# Nanobody edits against L-2-amino-thiazoline-4-carboxylic acid hydrolase

The target is L-2-amino-thiazoline-4-carboxylic acid hydrolase from Bacillota.

Target sequence: MKYNLSAKSYQLIFLVLLKKYYKNNLPTRNFNEIKKKIKKYYREMVERTPGIGGNSLESNLVAGCFFFAMAKADEEMTPELMNDIIDQSIQSNLMQKAHEGQKKKGTLFSDKVQDQKVLESQKSKTSKYEMDWVFDYQKGKQEFYCTYTKCGLCILAKKEHMETYLPCLCRMDYQTYEMVGAKLIRNHTLAKGDSCCDFHVVRKK

Starting nanobody, numbered sequentially along the chain: DVQLVESGGGLVQPGGSLRLSCAASESDLGDIIMAWYRQGPGEQRELVAVIFPDDTTLYADSVKGRFTISRDNAKNMVYLLMSNLRPEDTAVYYCNRLFDGPWGQGTQVTVSS

The two are predicted to dock like this:
Amino acid sequence: MKYNLSAKSYQLIFLVLLKKYYKNNLPTRNFNEIKKKIKKYYREMVERTPGIGGNSLESNLVAGCFFFAMAKADEEMTPELMNDIIDQSIQSNLMQKAHEGQKKKGTLFSDKVQDQKVLESQKSKTSKYEMDWVFDYQKGKQEFYCTYTKCGLCILAKKEHMETYLPCLCRMDYQTYEMVGAKLIRNHTLAKGDSCCDFHVVRKK
Amino acid sequence: DVQLVESGGGLVQPGGSLRLSCAASESDLGDIIMAWYRQGPGEQRELVAVIFPDDTTLYADSVKGRFTISRDNAKNMVYLLMSNLRPEDTAVYYCNRLFDGPWGQGTQVTVSS
């Protein structure tokens, strides 16, 4: 993938949030040194990760590269620490304000967005990209179902030897949907060795 | 709802300059990551410039050194100063929150020799 403006923007957002976290919770760690490593590892990982043709899920690969670069850069990183970083980052004013419009409008549940997802799910069945998702999508009224049988983050985690941290990204899905006014109901994940990820997403009142 | 209205587009010769404006109807753009996008004829919309709450700016490589994003939080305004314009900068320009839709009408910029 290209280290373009979108990738640089994700990097800066996450580094701003991460700096605040380290200052408040890990003040004895050398964040300036960790930040330098993150920037190097993230760029290298983005550039070596195959793209998926610029589809809407490519941002998940870009974000995944950051979290795995973070884990490589801080040798004292643990899944528990990554989960806490994610939890506090999502509650930040920066992230909440960034998604406020989608939350108020219920954008994920609009016919326009859901119809596009149906088309993307059909296209996913014939995708030639190694890193692409494969999924089935069912529209609903203020809800939807999305069943993934291939996940680009699972492939990225294997390529980067970051399977230990992959559950942190799967766990983040719950909070990502909460941030946009939805609830994720899920019983299976590819990361646990199940045959699919079975998303049921319901709009919150 | 934040309503965003773009203005300042027009016809300009290569090497010329324009300043685009983006007006918000709601207060407090100061906490929001704002961006300029553009969409050329038959092309996908692309991210051009980003401004963070602390006024840190990022640019696409195609416009770096030629375009400047800025804002005035007191007026709820975001600007794009475009200089040394090229024919390939011809597009409809949109402002938005970095992660938000929907899109406004945009403002047309045409660079023609």

Every structure here, and every verdict on whether an edit strengthens, weakens or maintains binding, comes from computation rather than measurement.

## CDR3 and CDR2

Q: The binder's Arg97 forms a salt bridge with target Glu100. Its Phe99 packs against target Tyr10 and Ile13, with a backbone hydrogen bond to Gln102, while its Asp100 grazes target Gly101 and Gln102. What does Arg97Val/Phe99Glu/Asp100His do?

A: It brings a large predicted loss, so the starting design remains the parent, the best so far. All three new side chains only brush the target. Losing a salt bridge and putting a charge in place of a packed ring could each be costly.

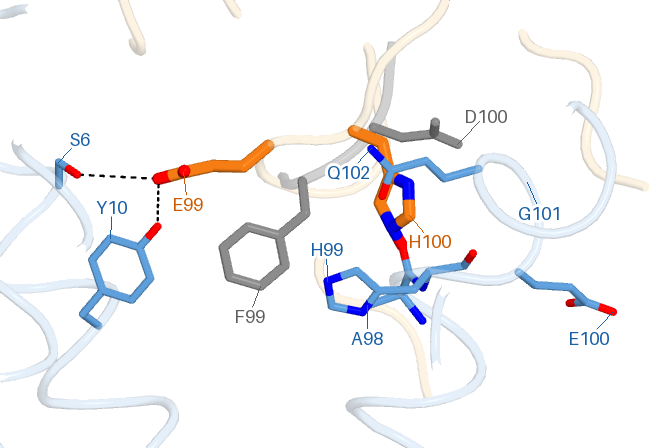
Phe99Glu and Asp100His near target Tyr10, Gly101 and Gln102, with old side chains gray, new ones orange and target residues blue. The close-ups each come from a single predicted structure, whose polar contacts are dashed; some don't hold up in repeat predictions, and the text doesn't count them.

Q: Binder Phe52 lies against target Leu12 and Ile13, and binder Leu58 against target Leu5, Lys8, Ser9 and Leu12. How does Phe52Tyr/Leu58Gln fare?

A: The pair is predicted to stabilize the complex and gives us a new parent. Tyr52 keeps the ring's contacts, while Gln58 still packs on Leu5 and Leu12 and hydrogen-bonds to the Lys8 backbone. Adding a polar bond while keeping most of the packing may explain the gain, though neither edit is tested alone.

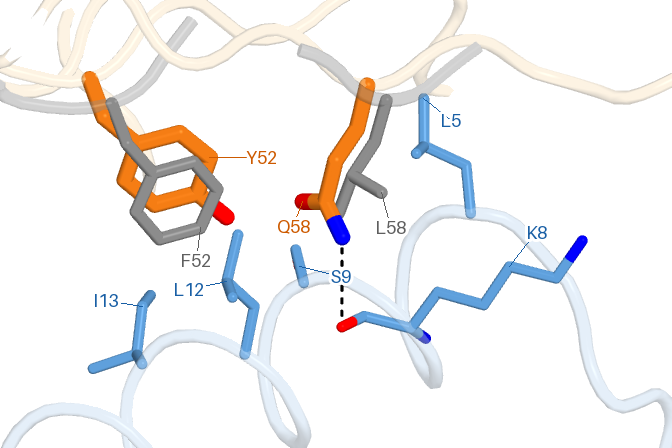
Leu58Gln and Phe52Tyr beside target Leu5, Lys8, Ser9, Leu12 and Ile13.

Q: Binder Ile33 packs against target Ile13 and Leu94, Thr56 skims target Leu12, and Phe99 rests on target Tyr10, Ile13 and His99. What follows from Ile33Leu/Thr56Ser/Phe99His?

A: The predicted loss is large, and the parent stays. The variant cannot be placed reliably, so there are no new contacts to read. Altered branching at 33 and a more polar ring at 99 may both disturb the packing around target Ile13.

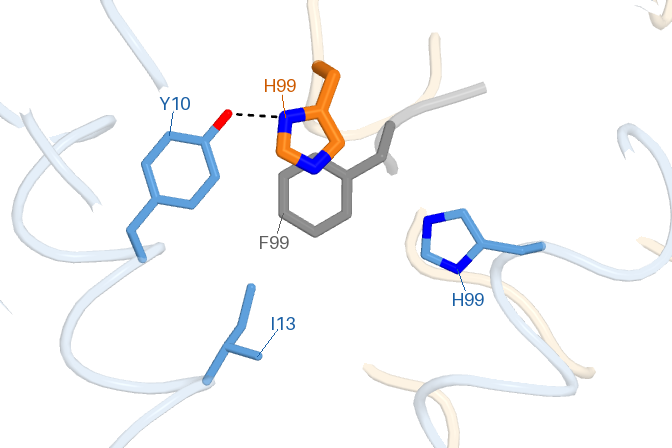
Phe99His with target Tyr10, Ile13 and His99.

## The end of CDR3

Q: Binder Asp100 lightly touches target Gly101 and Gln102, and binder Pro102 just reaches target Thr107. What comes of Asp100Leu/Pro102Ser?

A: Predicted binding is about unchanged, and neither edit is kept. Leu100 makes a backbone hydrogen bond to target Gln102 and Ser102 grazes target Lys105, but binder Asp28 and Asp31 lose their contacts with target Lys97. These shifts may cancel.

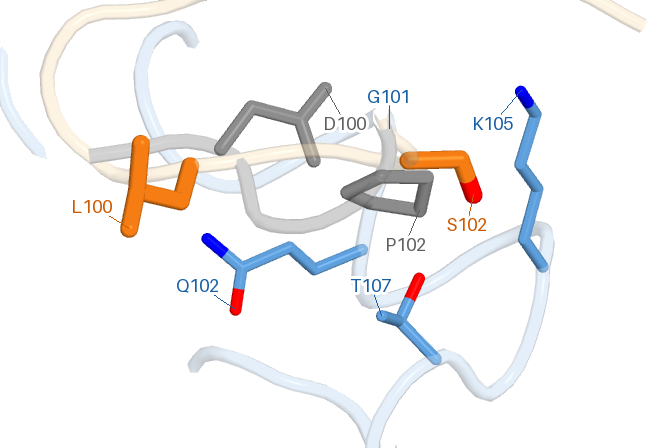
Asp100Leu and Pro102Ser near target Gly101, Gln102, Lys105 and Thr107.

Q: With binder Pro102 still at the fringe of target Thr107, what about Pro102Leu alone?

A: This is a predicted gain, and the variant becomes the parent. Leu102 packs against Thr107, probably because its longer nonpolar side chain covers surface that proline hardly reaches.

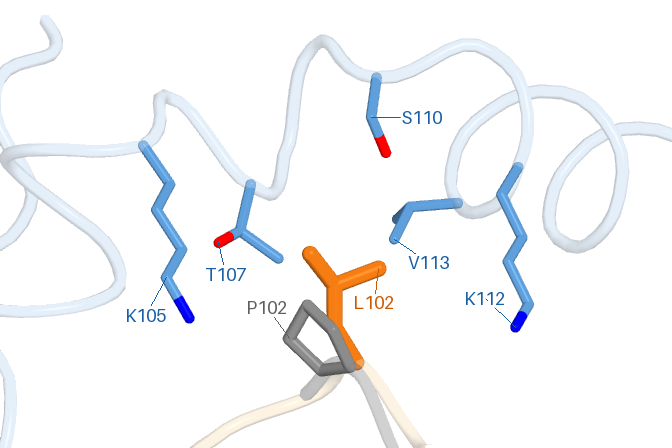
Pro102Leu among target Lys105, Thr107, Ser110, Lys112 and Val113.

## CDR1 and the neighboring loops

Q: Binder Asp31 makes glancing contact with target Lys97. How does Asp31Asn compare?

A: The prediction hardly moves, so Asp31 stays. Asn31 packs against Lys97, suggesting that a neutral amide serves about as well here as a negative charge.

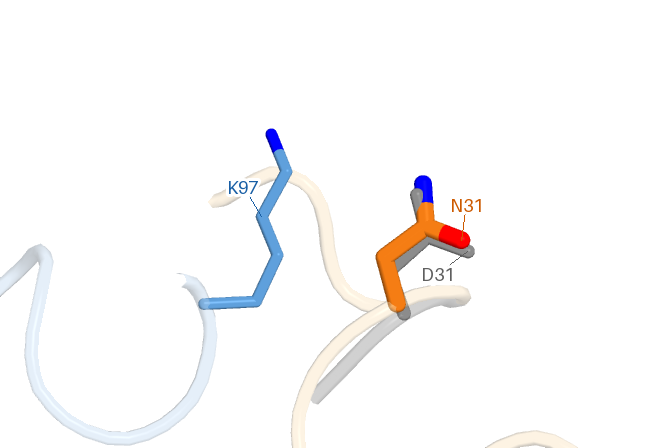
Asp31Asn beside target Lys97.

Q: Binder Asp31 brushes target Lys97, Gln58 packs on target Leu5 and Leu12, and Phe99 on target Tyr10, Ile13, Ala98 and His99. What does Asp31Tyr/Gln58Gly/Phe99Tyr bring?

A: It is predicted to destabilize the complex greatly and is dropped. Tyr31 packs on Lys97, but Gly58 scarcely reaches Leu5. Tyr99 keeps only its Tyr10 packing and hydrogen-bonds to the backbone of target Ser6 and Tyr10. Binder Ile33 also leaves target Leu94, and binder Asp61 loses its salt bridge to target Lys8. The new bonds apparently cannot repay so much lost contact.

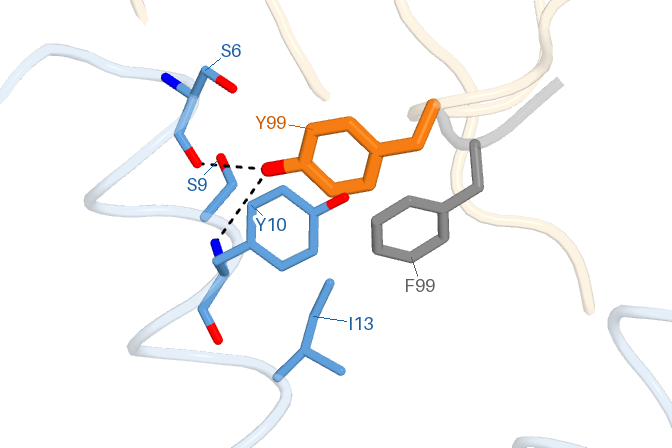
Phe99Tyr near target Ser6, Ser9, Tyr10 and Ile13, with the old binder laid onto the new pose.

Q: Binder Asp28 has no lasting contact with the target in this parent. What happens with Asp28Asn?

A: There is no appreciable predicted change, and the parent stands. Asn28 makes no steady contact either, which probably explains the indifference.

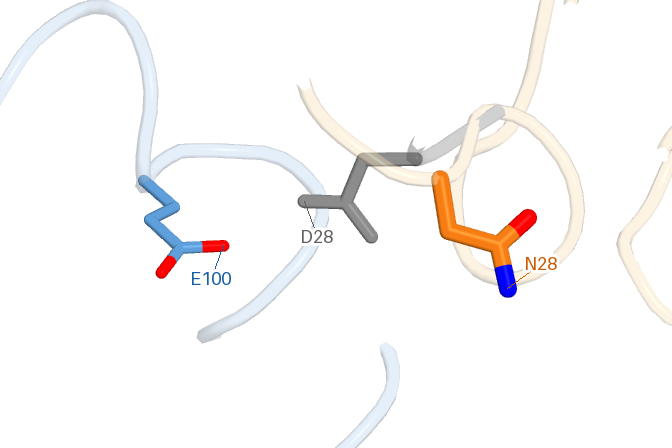
Asp28Asn with target Glu100.

Q: Binder Asp28 lacks a steady partner, Ile32 grazes target Lys97, and Phe99 sits against target Tyr10, Ile13, Ala98 and His99. How does Asp28Asn/Ile32Ala/Phe99Trp turn out?

A: A predicted gain carries all three edits into the next parent. Neither Asn28 nor Ala32 holds a contact. Trp99 keeps Tyr10, Ile13, His99 and the backbone bond to target Gln102, and exchanges Ala98 for Met95. Binder Asp100 now packs on that same Gln102. The larger ring plausibly fills this hydrophobic site better, but its effect cannot be separated from that of Ile32Ala.

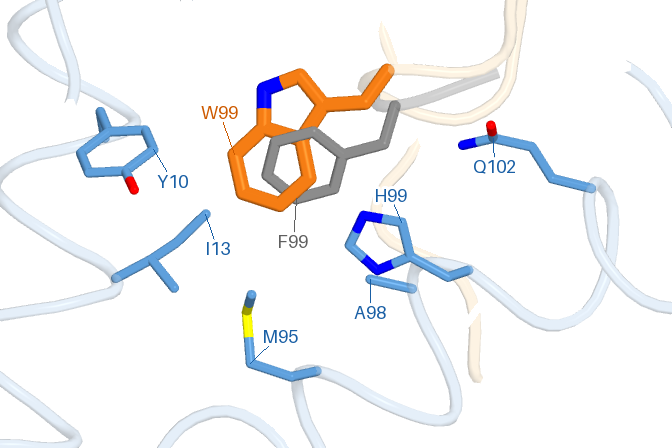
Phe99Trp among target Tyr10, Ile13, Met95, Ala98, His99 and Gln102.

## CDR2 and the flank of CDR3

Q: Binder Val50 packs against target Leu5, and Tyr52 against target Leu12 and Ile13. What is the effect of Val50Gly/Tyr52Val?

A: A large predicted loss leaves the parent in place. No dependable pose emerges. Both edits shrink side chains that cover hydrophobic target residues, which would likely leave gaps.

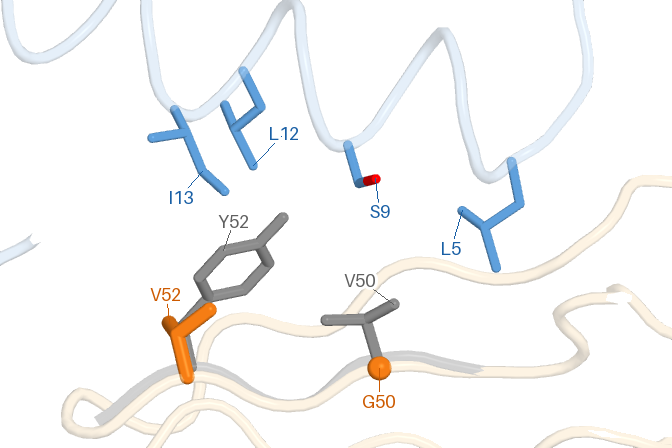
Tyr52Val and Val50Gly near target Leu5, Ser9, Leu12 and Ile13, with the variant laid onto the earlier design's pose.

Q: Binder Tyr59 only skims target Leu5, while Asp100 packs on target Gln102. Where does Tyr59His/Asp100Asn lead?

A: It is predicted to destabilize the complex and is set aside. His59 still skims Leu5, and Asn100 draws back to a light touch on Gln102. That looser packing may contribute, though either edit could be responsible.

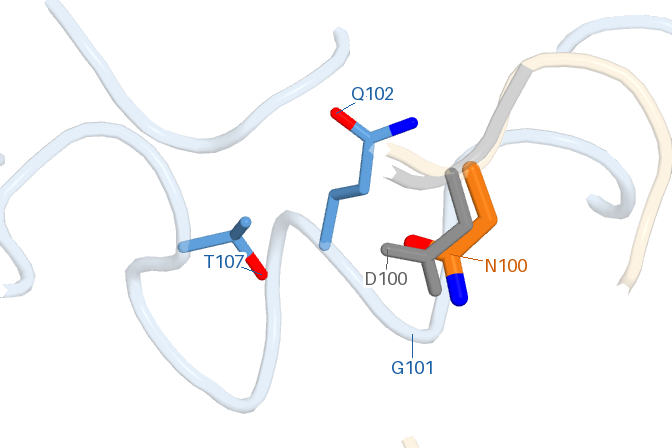
Asp100Asn near target Gly101, Gln102 and Thr107.

Q: Binder Tyr59 brushes target Leu5, and in this parent Leu102 rests lightly on target Thr107, Ser110, Lys112 and Val113. What of Tyr59Ile/Leu102Gln?

A: The result is a predicted loss, so the parent holds. Ile59 still brushes Leu5, and binder Gln102 grazes target Lys105 and Thr107. Binder Ala60 gains packing on Leu5, but Asp100 loses its packing on target Gln102. A polar side chain may suit leucine's spot poorly, although replacing Tyr59 could also matter.

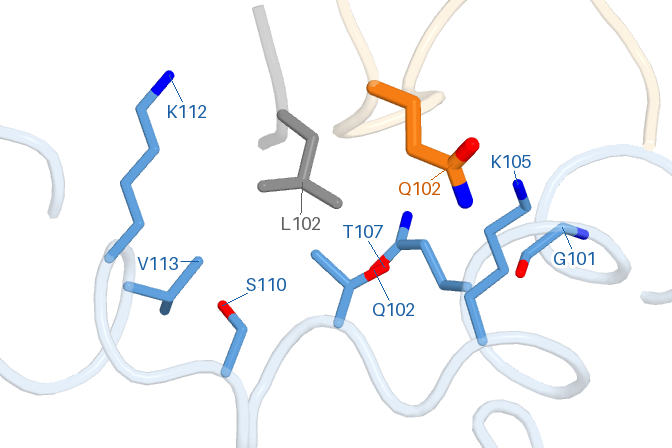
Leu102Gln with target Gln102, Lys105, Thr107, Ser110, Lys112 and Val113.

Q: Binder Tyr52 covers target Leu12 and Ile13, and Leu102 lightly meets target Thr107, Ser110, Lys112 and Val113. How does Tyr52Asn/Leu102Tyr do?

A: The variant shows a large predicted loss and is discarded. Asn52 hardly reaches Leu12, while Tyr102 packs on target Gly101 and Lys105. CDR3 picks up other contacts, including Trp99 with target Phe14, but these seemingly cannot replace the ring at 52.

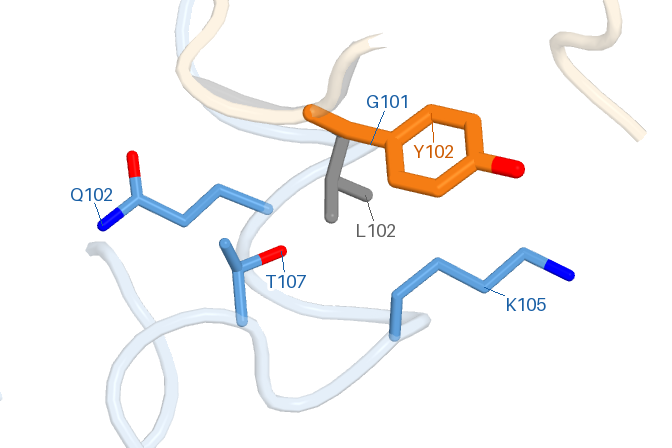
Leu102Tyr near target Gly101, Gln102, Lys105 and Thr107, with the old binder laid onto the new pose.

## Across the three loops

Q: Binder Ile33 packs on target Ile13 and Leu94. Gln58 meets target Leu5, Ser9, Leu12 and the Lys8 backbone, and Trp99 fits against target Tyr10, Ile13, Met95 and His99. What does Ile33Leu/Gln58Trp/Trp99Val produce?

A: It is predicted to destabilize the complex severely, and the parent is retained. The pose is too uncertain to show contacts. Tryptophan may crowd position 58 while valine underfills 99, and Ile33Leu is again a possible contributor.

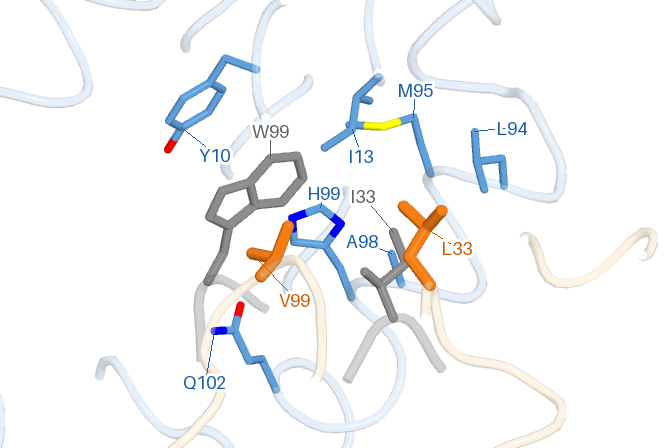
Trp99Val and Ile33Leu with target Tyr10, Ile13, Leu94, Met95 and His99.

Q: Binder Leu102 has light contacts with target Thr107, Ser110, Lys112 and Val113. What does Leu102Glu do alone?

A: It gives a predicted loss, so leucine stays. Glu102 packs on target Lys105 and Thr107 without forming a salt bridge, and binder Asp100 loses its packing on target Gln102. Nearby lysines apparently do not make up for the cost of taking a charged group partly out of water.

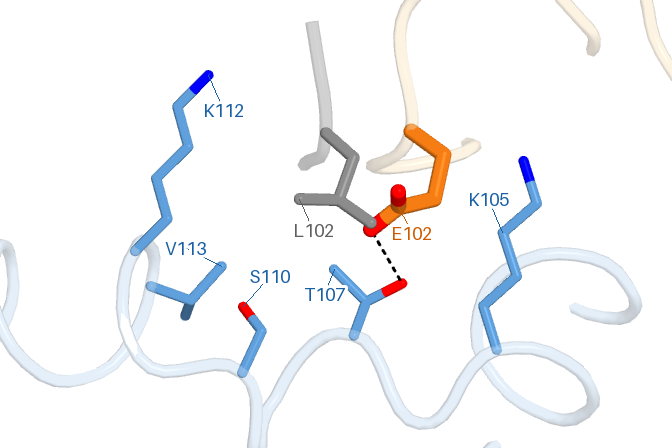
Leu102Glu near target Lys105, Thr107, Ser110, Lys112 and Val113.

## The whole interface

The best design overall carries Asp28Asn/Ile32Ala/Phe52Tyr/Leu58Gln/Phe99Trp/Pro102Leu, a large predicted gain over the start with a confidently modelled interface.

Final sequence: DVQLVESGGGLVQPGGSLRLSCAASESNLGDAIMAWYRQGPGEQRELVAVIYPDDTTQYADSVKGRFTISRDNAKNMVYLLMSNLRPEDTAVYYCNRLWDGLWGQGTQVTVSS

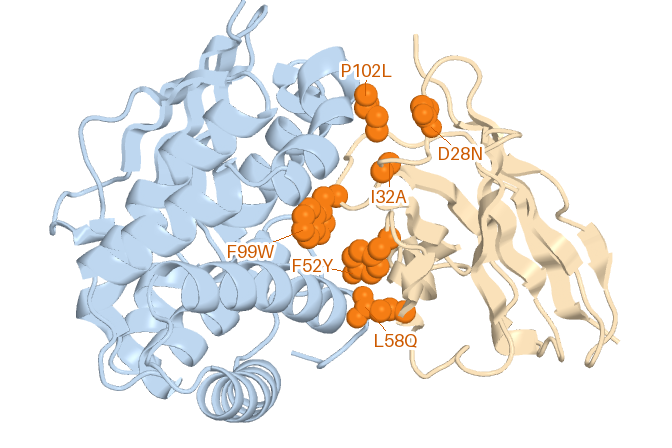
The final complex, with the target pale blue, the binder pale orange and side chains that differ from the start as orange spheres.

The predictions favor close hydrophobic packing on the target's helices. That means a large aromatic at binder position 99, tryptophan in the best design, against target Tyr10, Ile13, Met95 and His99, and a ring at 52 over target Leu12 and Ile13. Binder Ile33 covers target Ile13 and Leu94, while Leu47 and Val50 cover target Leu5.

Around this core, the favored design has Gln58 bonding to the backbone of target Lys8, Asp61 pairing with its charge, and Asp100 against target Gln102. At binder position 102, nonpolar leucine is preferred to proline or glutamate. Positions 28 and 31 accept aspartate or asparagine.

The predictions disfavor variants that shrink 50 or 52, put small or more polar residues at 99, place glycine or tryptophan at 58, or replace Ile33 or Tyr59. Those warnings all come from combined edits, so each position's share remains uncertain.